# Shaping a nanobody against an archaeal JAB1/MPN/MOV34 domain

The starting design is a 126-residue nanobody lying across the helix and strand edge of its target, a JAB1/MPN/MOV34 metalloenzyme domain-containing protein from a Thermoproteota archaeon. All structures and binding effects here are computed predictions, not experimental findings.

Target: MSLDEVLSIEIPKEQMESLLEESRKSSEEIEALLFGKFEGRRAVVTSVKMLKYSERSSSHFLINPFFLSKSLLEADEIGLELVGIFHSHPAPPRPSVLDLKFMELNPVVWVIADSTKMEVKAYFWLEAP

Starting design: EVQLLESGGGLVQAGDSLRLSCAASGRTISDYAMGWFRQAPGKEREFVAAIFSGIGSTYYADSVKGRFTISRDNAKNTVYLQMNSLKPEDTAIYYCAAINLYKLEIDGNGDSNGYWGQGTQVTVSS

Here is the predicted structure of the unmutated complex.
């Protein structure tokens, strides 16, 4: 993937609505992997993997690294790449300090939802060399 | 682009009902999650209700649940908010919004894409 700035992310209607519905119903924060392809400066999602039983195994990871690695391998086998990460919490849709550390390690689109206000924002963090 | 025009606001007494309308033009509302928000004097704008365009699920703020109903009429490209059992604390300017949840732009402010109406005043006297 080119490291040029990504300008947008496109998520299938039914899958996005399912993520938001689960976020509102759940008492826990929701994480999902967004697979697809980068088409120029657009991230185009075609497959979503919601993490039901995965959770952070340490304070340094939002997503269990073992499950992330397995998911990346499975996606690669069918020609898809990780283009984004969905994360929800009952707070304004901004990255936490911990989220920012994960964003530095995972230069993909971050879709952050406020589960209480139906508010969603997208971020792309590209570190300067 | 979407243009939104709210109507149906007014002055009513506590316990009354009122129906707000939001007529959309430029694009069909089927491309957007539609919502109602309100802003009382000196307060931040708050979420009231939303209806998704795909599966049509509806969502309500706790303060209005059971009293307010959001619906839409695709033939008229219009969204409604039926407000029953109105209370003085429901007094606010009510805004209709069209939010594209399915194509999110990344910008310097991190703002989500949204189109807003001009608002309609609802005043509930005690």
């Amino acid at each position: 993937m080119s490291l040029d700035e990504v300008l947008s992310i496109e998520i299938p209607k039914e899958q996005m609505e399912s993520l938001l519905e689960e976020s509102r119903k759940s008492s826990e924060e929701i994480e999902a992997l967004l697979f697809g392809k980068f088409e120029g400066r657009r991230a185009v999602v075609t497959s979503v993997k919601m993490l039901k039983y995965s959770e952070r195994s340490s304070s340094h990871f939002l997503i269990n690294p073992f499950f992330l690695s397995k998911s990346l391998l499975e996606a690669d086998e069918i020609g898809l790449e990780l283009v984004g990460i969905f994360h929800s919490h009952p707070a304004p849709p901004r990255p936490s300090v911990l989220d920012l550390k994960f964003m530095e390690l995972n230069p993909v689109v971050w879709v952050i939802a406020d589960s209480t206000k139906m508010e969603v924002k997208a971020y792309f963090w590209l570190e300067a060399p | 682009e979407v243009q939104l025009l709210e109507s149906g606001g007014g002055l009513v007494q506590a316990g009354d009902s009122l129906r707000l309308s939001c007529a959309a033009s430029g694009r069909t509302i089927s491309d957007y999650a539609m919502g109602w928000f309100r802003q009382a004097p000196g307060k931040e704008r708050e979420f009231v209700a939303a209806i998704f365009s795909g599966i049509g699920s509806t969502y309500y703020a706790d303060s209005v649940k059971g009293r307010f109903t959001i619906s839409r009429d695709n033939a008229k490209n219009t969204v409604y908010l039926q407000m029953n059992s109105l209370k003085p604390e429901d007094t606010a300017i009510y805004y209709c919004a069209a939010i594209n949840l399915y194509k999110l732009e990344i910008d310097g402010n991190g703002d989500s894409n949204g189109y807003w109406g001009q608002g309609t005043q609802v005043t509930v006297s005690s």

Numbering is sequential along each chain, not by an antibody scheme. The binder's CDR2 loop faces the target's helix around Glu17, while CDR3 makes backbone hydrogen bonds to the target's Leu7, Ile9 and Ile11. Each round modifies the best design so far.

## Round 1

What happens with Y59R, Y102I and G110T? Tyr59 rests against the target's Glu21 and Arg24, Tyr102 lies along its helix and hydrogen-bonds to its Glu17, and Gly110 grazes its Lys121.

The predicted effect is strongly negative, with no reliable binding arrangement. Losing the Tyr102 ring or placing arginine beside the target's Arg24 could be responsible.

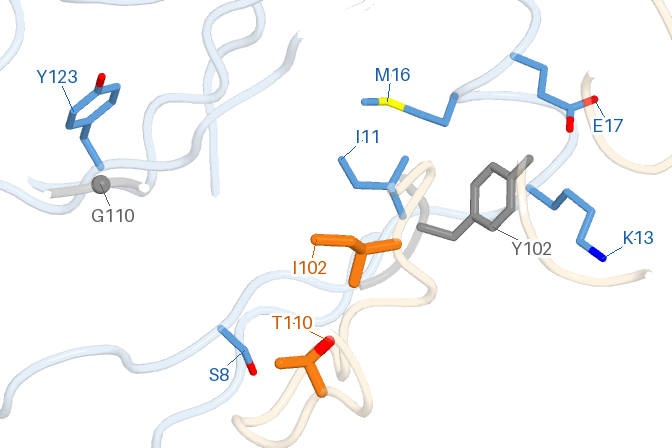
Y102I and G110T, overlaid on the earlier pose near the target's Lys13, Met16 and Glu17, with old side chains gray, new ones orange and target residues blue. The close-ups each come from a single predicted structure, whose polar contacts are dashed; the text goes by what most predictions agree on, which may be fewer bonds.

## Round 2

How do S53T, G54K and E105D fare? The backbones of Ser53 and Gly54 hydrogen-bond to the target's Glu17, and Glu105 skims its Leu7, Ser8 and Ala122.

They are expected to reduce affinity sharply, and the binder's placement becomes uncertain. Bulkier residues may distort the CDR2 turn, though no replacement is tested alone.

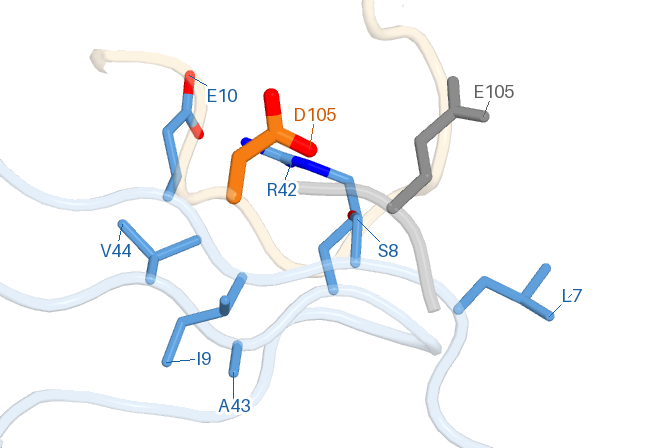
E105D, overlaid on the earlier pose beside the target's Leu7, Ser8 and Ile9.

## Round 3

What about S53N with L104Y? Ser53 helps hold the target's Glu17, while Leu104 nestles among its Ile9, Val111 and Ala122.

The predicted effect is heavily negative, and no dependable pose emerges. Tyrosine may be too large and polar for that hydrophobic pocket, although Asn53 could also contribute.

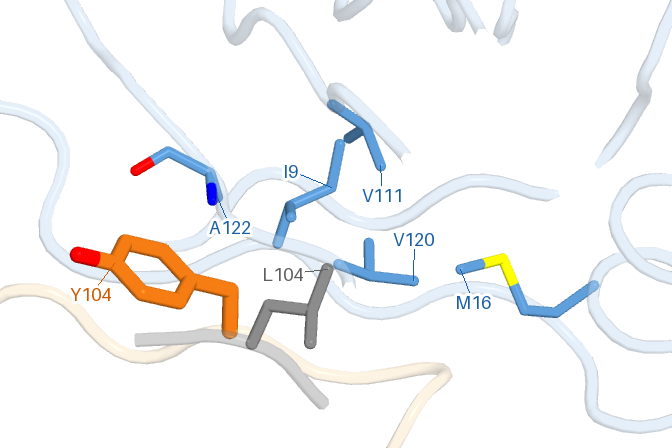
L104Y, overlaid on the earlier pose among the target's Ile9, Val111 and Ala122.

## Round 4

What follows from L104H and E105F? Leu104 occupies the same pocket, and Glu105 only brushes the target.

A large reduction in affinity is expected, again without a trustworthy pose. Both ring-bearing replacements at 104 accompany steep declines, suggesting that the pocket prefers aliphatic side chains, but each has a companion change.

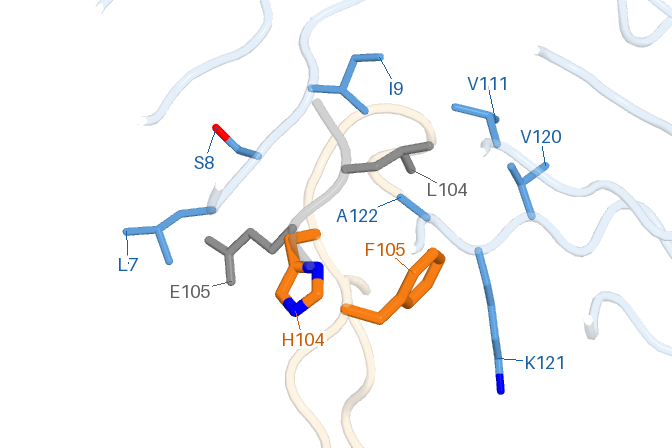
L104H and E105F, overlaid on the earlier pose near the target's Ser8, Ile9 and Val111.

## Round 5

Where do G54S, N100D and L104I lead? Gly54 bonds to the target's Glu17, Asn100 has no lasting contact, and Leu104 sits in the pocket.

This set is expected to enhance affinity and becomes the best design so far. Ser54 keeps the backbone bond, and Asp100 still makes no lasting contact. Ile104 retains its backbone bond to the target's Ile9 but rests only against its Ala122. Isoleucine's preference for strand geometry may help, since the contacts alone do not explain the gain.

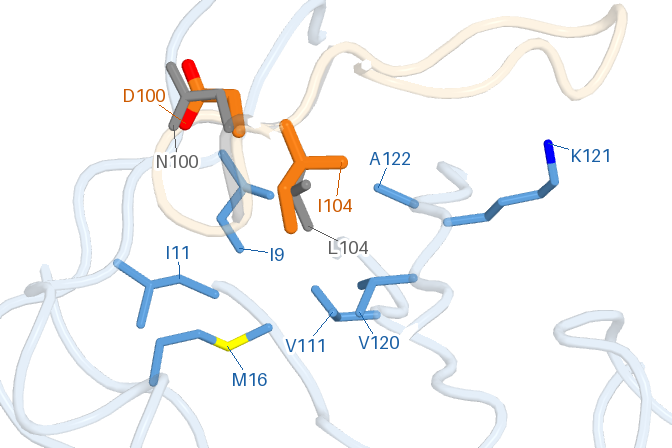
L104I and N100D, with the target's Ile9, Val111 and Ala122.

## Round 6

What do A33T, Y59W and K103R bring? Ala33 has no stable contact, Tyr59 meets the target's Glu21, Arg24 and Met118, and Lys103 leans on its Glu10.

The predicted effect is neutral, so none is kept. Thr33 hydrogen-bonds to the target's Glu17, Trp59 spreads over its Ser115–Met118 segment, and Arg103 also reaches its Ser8. Losses elsewhere, including the bond from binder Ser30 to target Lys13, may offset these additions.

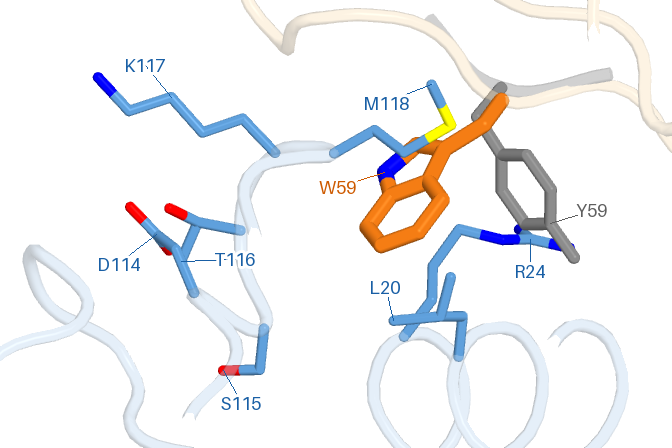
Y59W, with the target's Leu20, Arg24 and Ser115–Met118.

## Round 7

How does the design respond to Y102W and E105S? Tyr102 contacts the target's Lys13, Met16 and Glu17, while Glu105 remains peripheral.

The pair is expected to reduce affinity greatly. Trp102 keeps the backbone bond to the target's Ile11 and the contact with its Lys13, but loses its Met16 and Glu17. Ser105 remains marginal, so the loss of tyrosine's fit and hydroxyl is the likelier cause.

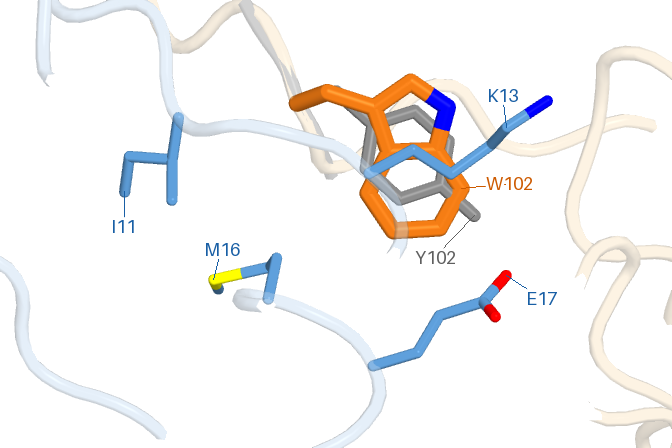
Y102W, with the target's Ile11, Lys13, Met16 and Glu17.

## Round 8

What comes of I106M and D111E? Ile106 covers a hydrophobic patch including the target's Val6, Leu7, Val109 and Phe124. Asp111 grazes its Lys121.

Predicted affinity is essentially unchanged, and both are dropped. Met106 preserves the same contacts, suggesting that this patch accepts another aliphatic shape. Glu111 approaches the target's similarly charged Glu119.

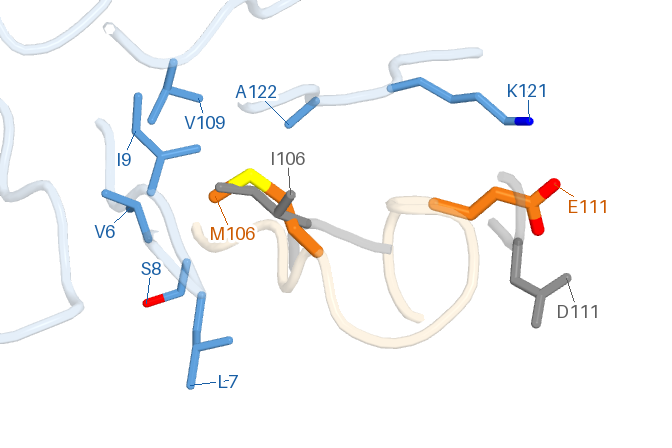
I106M and D111E, with the target's Val6, Leu7, Val109 and Lys121.

## Round 9

What if F52L accompanies Y59W? Phe52 touches the target's Glu17, Leu20 and Met118, and Tyr59 its Glu21, Arg24 and Met118.

The predicted effect is positive, and both carry forward. Leu52 keeps the same partners. Trp59 covers more surface and hydrogen-bonds to the backbone of the target's Ser115, plausibly through its indole NH. Since Trp59 brought no net gain in round 6, its benefit may depend on the accompanying replacements.

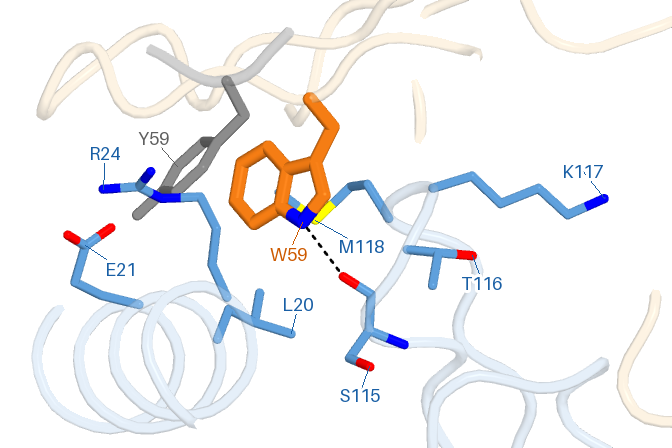
Y59W, with the target's Arg24, Ser115, Lys117 and Met118.

## Round 10

How about A50S and G110D? Ala50 rests on the target's Met118, and Gly110 skims its Val120–Ala122 stretch.

No real change in affinity is expected, and neither stays. Ser50 loosens its contact, and Asp110 nears the target's negative Glu119. A new backbone bond between binder Asp107 and target Ala122 may compensate.

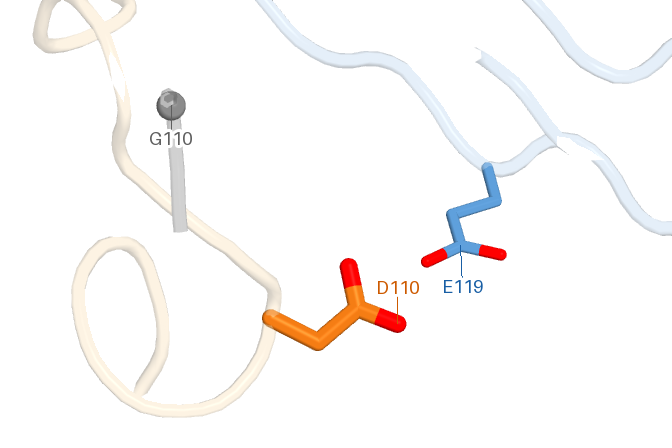
G110D beside the target's Glu119, with the old binder overlaid on the new pose.

## Round 11

What is the result of S54E and G110V? Ser54 hydrogen-bonds to the target's Glu17, while Gly110 makes only glancing contacts.

The predicted effect is negligible, so the best design so far stands. Glu54 forms a salt bridge with the target's Lys13, and Val110 brushes its Glu119. That attraction may be offset by placing an acid beside the target's Glu17.

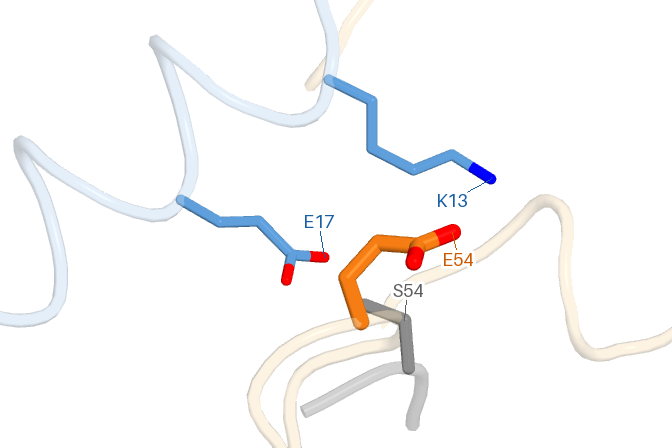
S54E, with the target's Lys13 and Glu17.

## Round 12

And D31E with N109V? Asp31 lightly touches the target's Lys13, and Asn109 its Lys121.

Affinity is expected to stay level, and both are set aside. Glu31 remains marginal and Val109 has no lasting contact, consistent with these binder positions contributing little here.

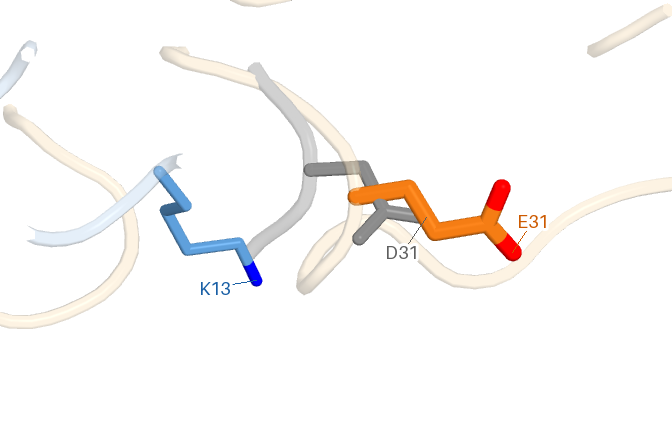
D31E, with the target's Lys13.

## Round 13

What do L101F and Y102N do? Leu101 sits against the target's Met118 and Val120, and Tyr102 lies along its helix.

The predicted effect is severely negative. Phe101 additionally reaches the target's Leu20, but Asn102 keeps only the backbone bond to its Ile11. Asparagine is probably too short to replace tyrosine's helix contacts.

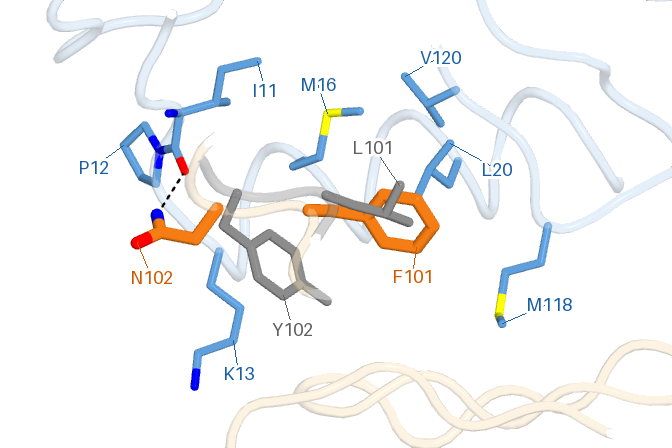
Y102N and L101F, with the target's Ile11, Met16, Leu20 and Met118.

## Round 14

How do L52I and N113Y perform? Leu52 contacts the target's Glu17, Leu20 and Met118, while Asn113 has no steady partner.

Together they are expected to enhance affinity, and both are retained. Ile52 keeps the hydrophobic partners. Tyr113 lies against the target's Met118 and hydrogen-bonds to its backbone, while binder Gly108 and Gly110 gain backbone bonds to target Lys121. This added CDR3 anchoring may explain the gain, though Ile52 could share the credit.

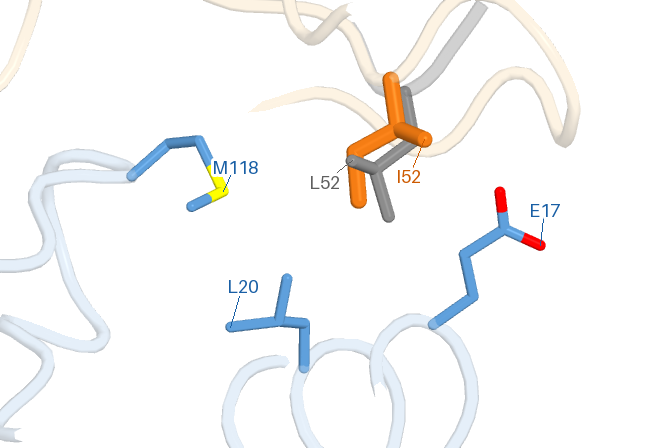
L52I, with the target's Glu17, Leu20 and Met118.

## Round 15

What happens when I55S joins Y102W? Ile55 leans on the target's Glu17, and Tyr102 hydrogen-bonds to it.

The pair is expected to reduce affinity and is discarded. Ser55 hardly reaches the target's Glu17, and Trp102 again loses that residue and the target's Met16. The repeat of round 7's pattern supports a preference for tyrosine.

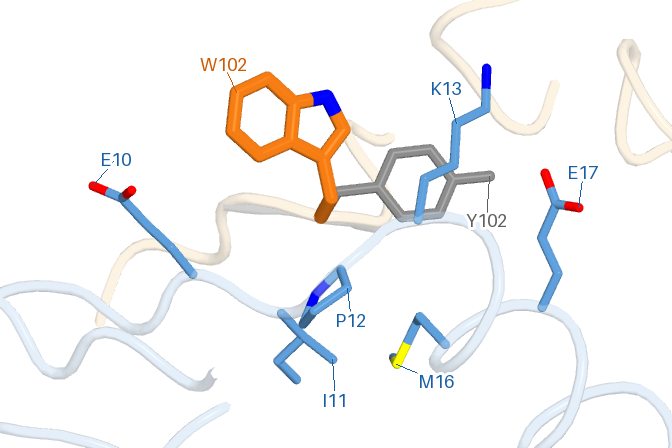
Y102W, with the target's Ile11, Lys13, Met16 and Glu17.

## What this target wants

The overall best comes from round 14 and carries F52I, G54S, Y59W, N100D, L104I and N113Y. Its modelled interface is confident, and its predicted affinity is far above that of the start.

Final design: EVQLLESGGGLVQAGDSLRLSCAASGRTISDYAMGWFRQAPGKEREFVAAIISSIGSTWYADSVKGRFTISRDNAKNTVYLQMNSLKPEDTAIYYCAAIDLYKIEIDGNGDSYGYWGQGTQVTVSS

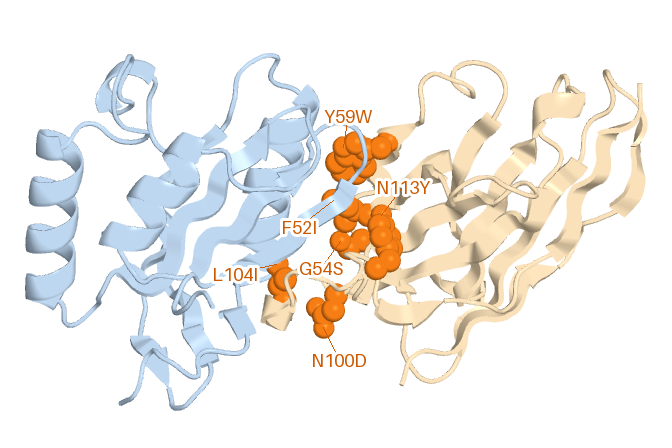
The final complex, with the target pale blue, the binder pale orange and side chains that differ from the start as orange spheres.

The predictions favor a CDR3 whose backbone pairs with the target's Leu7, Ile9 and Ile11. Along it, they favor tyrosine at 102 to reach the target's Met16 and Glu17, and aliphatic side chains at 104 and 106. Around the target's Met118, they favor hydrophobic Ile52 and Leu101, with Trp59 and Tyr113 supplying both aromatic surface and hydrogen bonds to the target's backbone. Ser54 suits the target's Glu17.

Although replacements were always tested in groups, the predictions argue against replacing Tyr102, putting rings at 104 or enlarging Ser53. Acids near the target's Glu119, and a salt bridge from position 54, bring no predicted net gain.